Client: The target is a type II toxin-antitoxin system MqsR family toxin from Lactobacillaceae.

Target sequence: MSCASQSTIKRFLIDFKKSLANGNWEIVQRREEYARLSMTPSAAKIILMELTPDDYVSGPENDRDRVGEFLWKFHKDGVLENDLYIKLKLIEDHAKVISFHETIYD

Starting nanobody, numbered sequentially like the target: DVQLQASGGGSVQAGGSLRLSCVASQNISLNWVLGWYRQVPGSQRERVALIYEYDPLYAGSVEGRFTISRDNAKNSIYLQMNNLKPEDSAVYYCRAAKDSAYWGQGTQVTVSS

Predicted starting complex, target first:
Amino acid sequence: MSCASQSTIKRFLIDFKKSLANGNWEIVQRREEYARLSMTPSAAKIILMELTPDDYVSGPENDRDRVGEFLWKFHKDGVLENDLYIKLKLIEDHAKVISFHETIYD
Amino acid sequence: DVQLQASGGGSVQAGGSLRLSCVASQNISLNWVLGWYRQVPGSQRERVALIYEYDPLYAGSVEGRFTISRDNAKNSIYLQMNNLKPEDSAVYYCRAAKDSAYWGQGTQVTVSS
Repeated sequence: MSCASQSTIKRFLIDFKKSLANGNWEIVQRREEYARLSMTPSAAKIILMELTPDDYVSGPENDRDRVGEFLWKFHKDGVLENDLYIKLKLIEDHAKVISFHETIYD
Repeated sequence: DVQLQASGGGSVQAGGSLRLSCVASQNISLNWVLGWYRQVPGSQRERVALIYEYDPLYAGSVEGRFTISRDNAKNSIYLQMNNLKPEDSAVYYCRAAKDSAYWGQGTQVTVSS
């Protein structure tokens, strides 16, 4: 259900990264989690470009607040001394970063 | 399958410099994220520096002292390490990532007081 095959995860990342590289992306500004890491958008882009299927947690999962949109979740260890929780959407060719903040282990 | 060969490690006194090199077996285009990590025995591997296209990202502990660069014609990435400190002693690994991640074999850096 929320566990995609490795080939499906790779396809998502290829498409997401293409939008990221083309500048067709945004960080959701209504959430302040990104700012708490003191990370510039340029730095965030580099970390996102480094994602591989080994970082995958779950998805696609339905976004209950946005019918027809799907959430993809990733985790990265030791990013600038923080473990990161990352939640992404890809809507056609527009990449959105929904969550990009320190992983909370409780 | 990308193979990475790291080199340039060695022993140096504190305050000294070293330049690490990493050569890839295949073309590494600008859309790969290239980087250097380091590991001290008993600790997790730590991200030191990344580069995507020509934009670098550094760990705070090395910013201003280390410079990552790439030479696309030679399929190579470099880490210039200046003003080295004993706490920089580690095995340094290069990494190249696109749809999968590939690691070099590591090169030992030892900085003595």

Consultant: Every structure here is a prediction, and every statement about binding is inferred from those structures rather than measured.

Client: What does E53Q in the binder's CDR2 do?

Consultant: It ranks about the same as the starting sequence. Neither glutamate nor glutamine holds a steady contact with the target, so removing the charge seems to matter little here. The parent sequence stays unchanged.

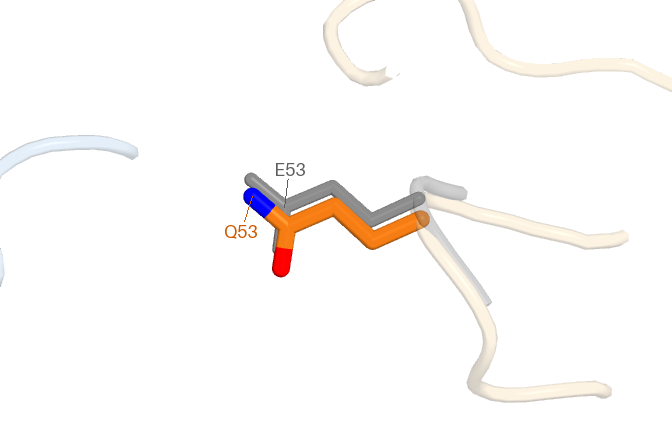
E53Q, with no target residue near enough to draw; close-ups show old side chains in gray, new ones in orange and target residues in blue. The close-ups each come from a single predicted structure, whose polar contacts are dashed; only those that persist from model to model count as bonds in the text.

Client: How about P56Y in CDR2 with S100D in CDR3?

Consultant: The pair underperforms in silico and is dropped. Tyrosine only grazes the target's I46, as proline does. D100 trades serine's marginal contact with target T52 for a salt bridge to target K10, and the binder's D55 settles against I46. These look like gains, so the contacts don't explain the result.

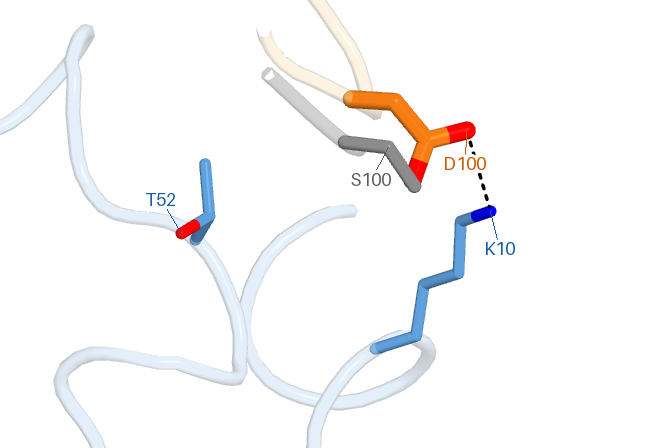
S100D beside target K10 and T52.

Client: And L57W in CDR2, with D99F and A101L in CDR3?

Consultant: That variant ranks worse, so the parent sequence stands. The binder's L57 nestles against A43, I46 and I47 on a target helix, whereas tryptophan rests on target V79 instead. F99 gains contact with target I14 and K17, and L101 with T52. Leaving the hydrophobic helix patch may outweigh those additions, but the mutations aren't tested separately.

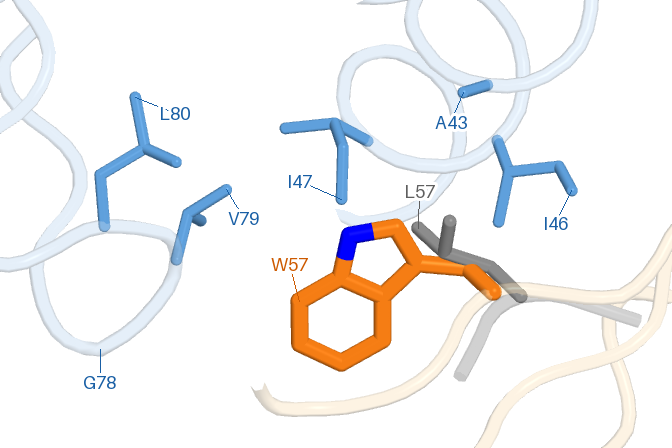
L57W with target A43, I46, I47, G78, V79 and L80.

Client: What about V33L in CDR1?

Consultant: It is predicted to improve binding and joins the parent sequence. Leucine lies against target M49 and E50, as valine does, but its extra carbon may fill the space better. Elsewhere, binder Y52 gains contact with target K45, and binder D55 with target S42. The variant comes out ahead even though binder R95 loses its salt bridge to E50 and binder K98 its backbone hydrogen bond to target K17.

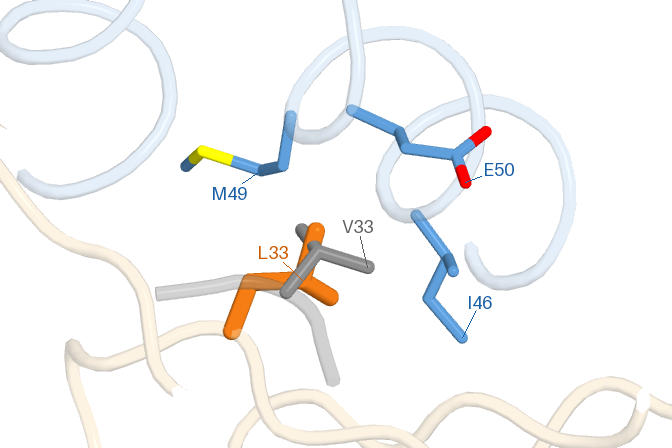
V33L next to target I46, M49 and E50.

Client: Suppose CDR2 takes Y52G, Y58F and A59G.

Consultant: That variant is far less likely to bind, by the model, which finds no reliable placement for it. In the parent sequence, Y52 leans on target K45 and M49, while Y58 only brushes target L80 and A59 has no steady contact. Losing the ring at 52 is a plausible cause, though the new glycines could also loosen the loop. It is discarded.

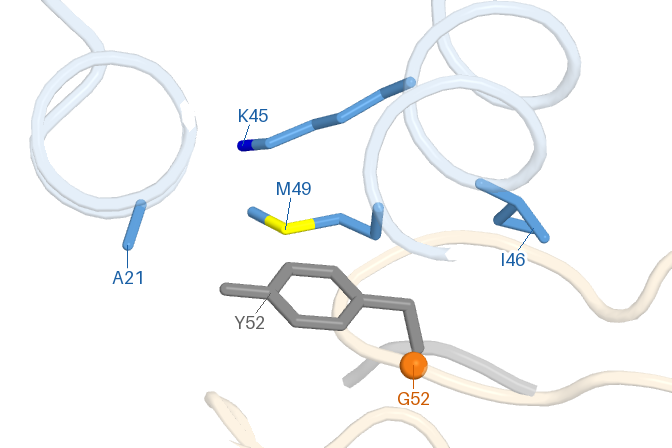
Y52G laid onto the parent's pose, with target A21, K45, I46 and M49.

Client: What happens with Y52H, P56E and D99K?

Consultant: Together they are expected to hurt badly, and with no credible complex predicted, none is kept. Histidine is smaller and more polar than tyrosine, so it may cover target M49 and the hydrocarbon stem of K45 poorly. Binder P56 and D99 only skim target I46 and I14, but their charge changes could contribute too.

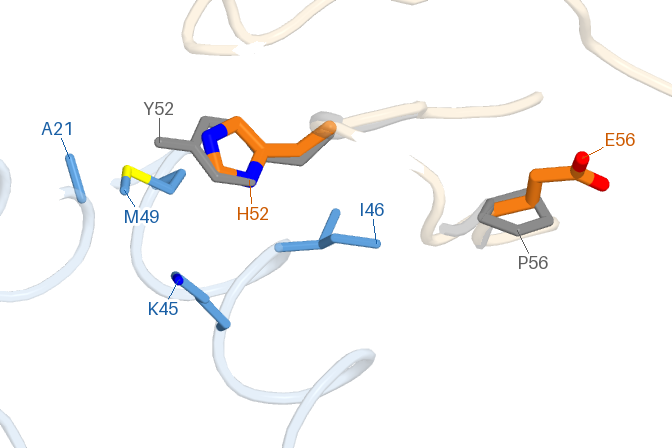
Y52H and P56E laid onto the parent's pose, near target A21, K45, I46 and M49.

Client: And Y52T alone?

Consultant: It ranks far worse, again without a dependable pose, so tyrosine stays. This time the loss belongs to position 52 alone. Threonine keeps a hydroxyl but is probably too short to replace the ring's broad contact with target K45 and M49.

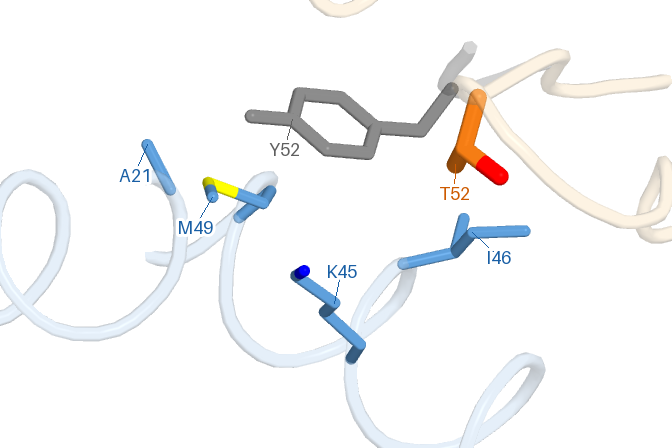
Y52T laid onto the parent's pose, facing target A21, K45, I46 and M49.

Client: What does Y52F do?

Consultant: It performs on a par with the parent sequence in silico and isn't adopted. Phenylalanine keeps the contacts with target K45 and M49 and adds A21. That suggests the ring does the work and tyrosine's hydroxyl is dispensable.

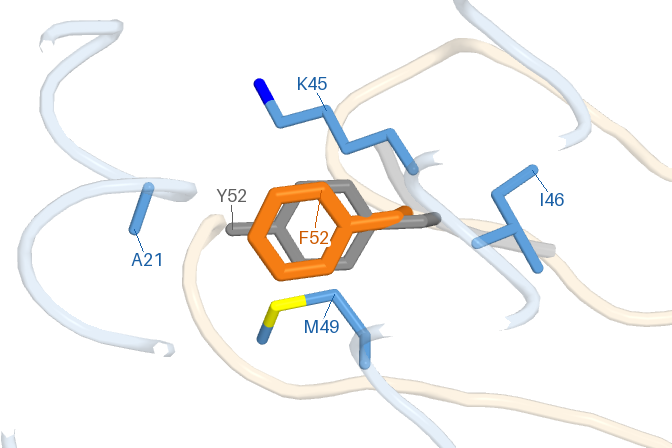
Y52F among target A21, K45, I46 and M49.

Client: How does Y52W compare?

Consultant: It ranks level with the parent sequence, which stays as it is. Tryptophan spreads over target A21 and I46 as well as K45 and M49. The site seems to have room for a larger aromatic group, but the extra coverage brings no predicted benefit.

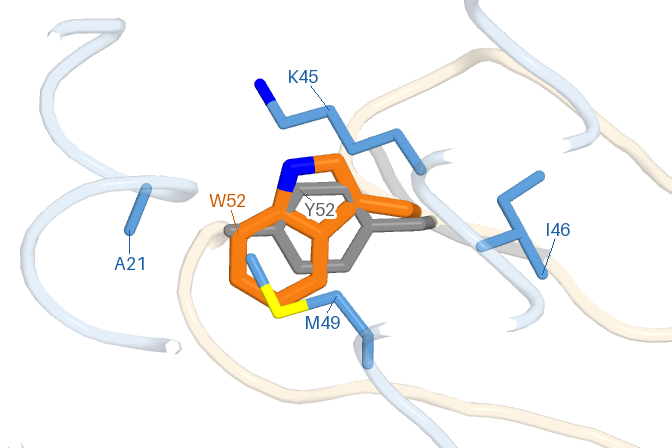
Y52W against target A21, K45, I46 and M49.

Client: What if Y52F comes with S100N?

Consultant: This variant outperforms the parent sequence in silico, and both mutations carry forward. F52 again touches target A21, K45 and M49. Where serine has no steady contact, N100 hydrogen-bonds to target K10, and the neighbouring binder D99 now rests against target I14. Since Y52F alone is neutral, the gain points to S100N, whose amide can accept a hydrogen bond from lysine.

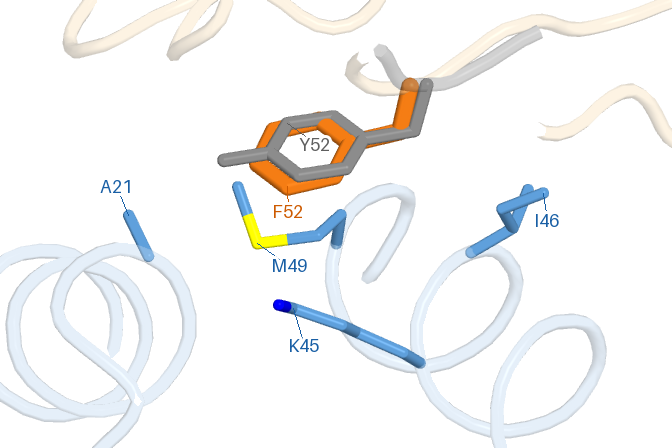
Y52F with target A21, K45, I46 and M49 around it.

Client: From there, what about F52L?

Consultant: It is predicted to impair binding, so F52 remains. Leucine holds on to target K45 and M49 and picks up I46, but loses A21. Hydrophobicity alone seems insufficient: a flat ring probably spans this surface better than a branched chain.

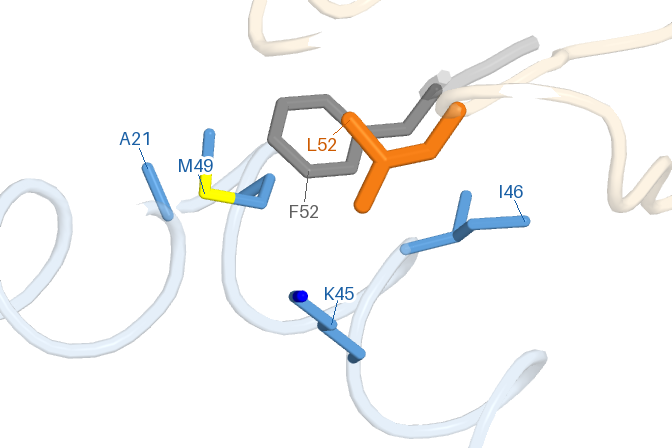
F52L alongside target A21, K45, I46 and M49.

Client: How do E53Q, P56W and L57I fare together?

Consultant: The variant is more likely to bind, by the model, and becomes the parent sequence. E53 hardly reaches the target, but Q53 hydrogen-bonds to target K45 and the backbone of A21; unlike glutamate, its amide can both donate and accept. I57 keeps target I46 and I47 and exchanges L80 for A43, concentrating its contacts on the helix. W56, like proline, only skims I46. No mutation can take sole credit, and E53Q by itself is neutral in the starting sequence, so its bonds may depend on the surrounding changes.

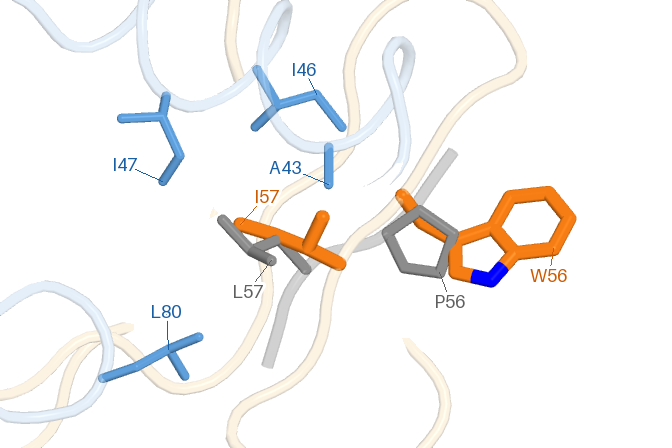
L57I and P56W near target A43, I46, I47 and L80.

Client: What about L50Y and D55S in CDR2, plus R95F in CDR3?

Consultant: They rank far worse, with no trustworthy pose, and are set aside. Binder L50 sits against target I46 and E50, where tyrosine may be too bulky. D55 hydrogen-bonds to target S42 and touches I46, which a shorter serine might not manage. R95 has only faint contact with target E50 and T52. The blame can't be divided among them.

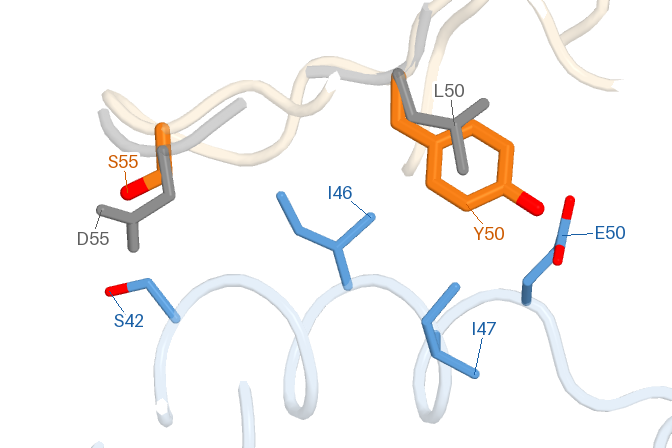
D55S and L50Y laid onto the parent's pose, with target S42, I46, I47 and E50.

Client: And D55N by itself?

Consultant: It is expected to make little difference, and D55 is retained. Asparagine still touches target S42 but loses the hydrogen bond to it and the contact with I46. Neither those interactions nor the negative charge appears essential.

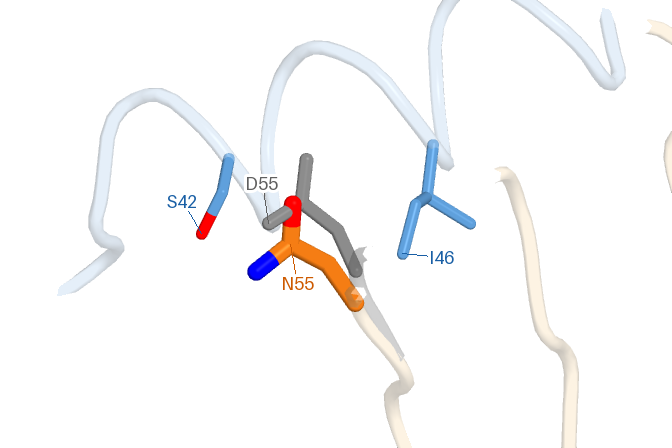
D55N beside target S42 and I46.

Client: What follows from L33V, F52Y and I57L?

Consultant: Restoring these starting residues underperforms by a wide margin in silico, so the parent sequence holds. V33 keeps target M49 but loses E50, Y52 swaps A21 and K45 for I46, and L57 retains only I47. The hydrogen bonds from binder Q53 and D55 disappear too. Binder R95 regains its salt bridge to E50 and binder E46 meets target V79, without making up the loss. The hydrophobic residues may jointly position CDR2 for its polar contacts.

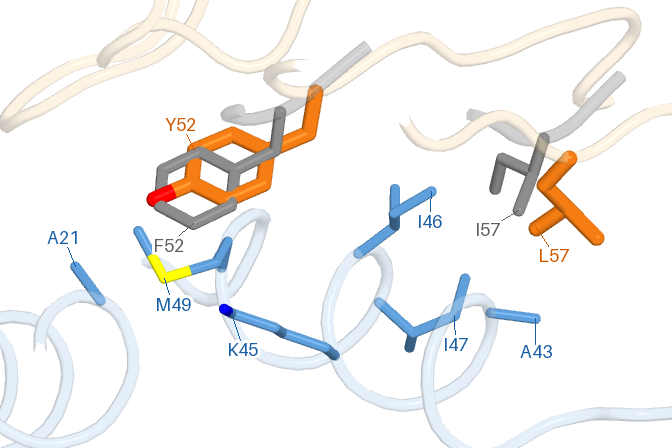
F52Y and I57L with target A21, A43, K45, I46, I47 and M49.

Client: How about F52W with D99Y?

Consultant: The combination is expected to hurt and isn't kept. W52 touches target A21, K45 and M49 just as phenylalanine does, and Y99 adds target K18 to its contact with I14. However, binder Q53 loses its hydrogen bonds to A21 and K45. Tryptophan is tolerated in the earlier variant with E53, so it may now disturb the neighbouring glutamine, though D99Y could also be responsible.

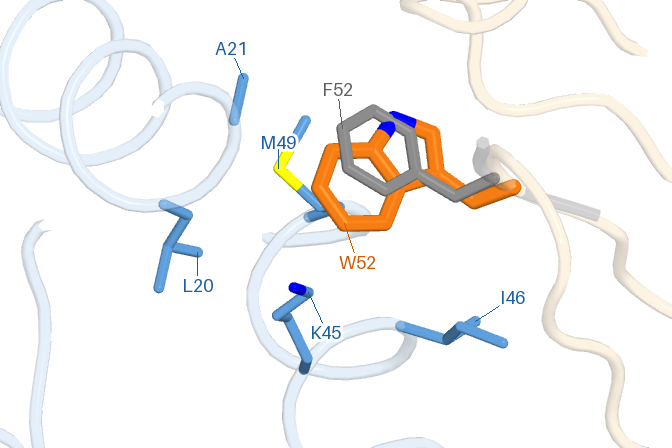
F52W amid target L20, A21, K45, I46 and M49.

Client: What do L50K and Q53S do?

Consultant: They are predicted to impair binding severely, leaving no convincing pose, and are rejected. Lysine might seem a good partner for target E50, but the leucine it replaces also covers I46, and burying a charge there is probably costly. Serine may also be too short for Q53's bonds to target A21 and K45. Either could account for the drop.

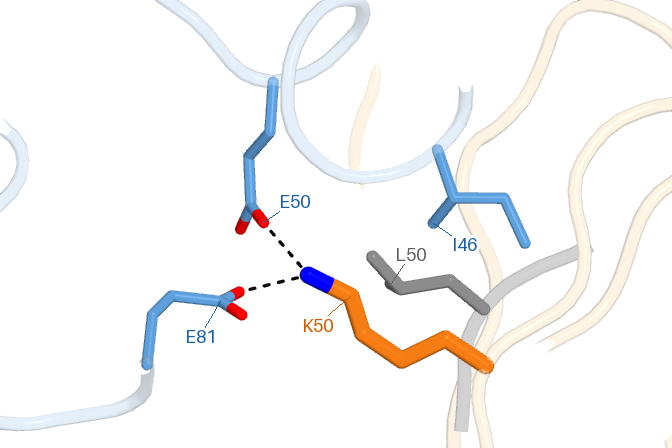
L50K near target I46, E50 and E81.

Client: And L33Y?

Consultant: It ranks far worse, and the model can't place it with confidence, so L33 stays. Leucine fits against target M49 and E50, where a rigid tyrosine ring probably crowds the helix. With valine also ranking below leucine, this site appears selective about size.

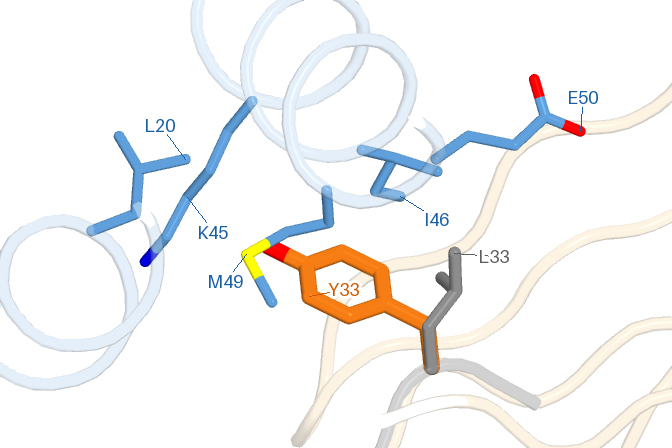
L33Y laid onto the parent's pose, with target L20, K45, I46, M49 and E50.

Client: Which design comes out best overall?

Consultant: The one carrying V33L, Y52F, E53Q, P56W, L57I and S100N. It ranks far better than the start, and its predicted interface is confident.

Final sequence: DVQLQASGGGSVQAGGSLRLSCVASQNISLNWLLGWYRQVPGSQRERVALIFQYDWIYAGSVEGRFTISRDNAKNSIYLQMNNLKPEDSAVYYCRAAKDNAYWGQGTQVTVSS

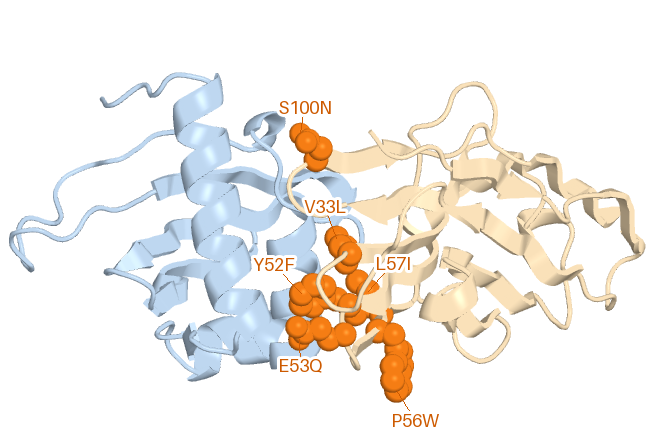
The whole final complex, with the target pale blue, the binder pale orange and side chains that differ from the start as orange spheres.

Client: So what does this target want from a binder?

Consultant: The predictions favor a close hydrophobic fit along the target's helix from S42 to E50. On the binder, that means leucine at 33 against M49 and E50, and an aromatic ring at 52 over A21, K45 and M49, with phenylalanine in the best design. Medium aliphatic side chains, L50 and I57, cover I46 and its neighbours, though the evidence for them comes from combined mutations.

Polar contacts surround that core. Binder Q53 bonds to target A21 and K45, and binder N100 to target K10, while position 55 accepts aspartate or asparagine beside S42. Framework Y37 and R47 meet target E50 with a hydrogen bond and a salt bridge in both the starting and final designs, but neither is varied.

The predictions argue against small or aliphatic residues at 52 and tyrosine at 33. Less certainly, they disfavor bulk or charge at 50, tryptophan at 57 and aromatics at 99. An added contact or salt bridge doesn't reliably raise the ranking, so the modelled fit along the helix comes first.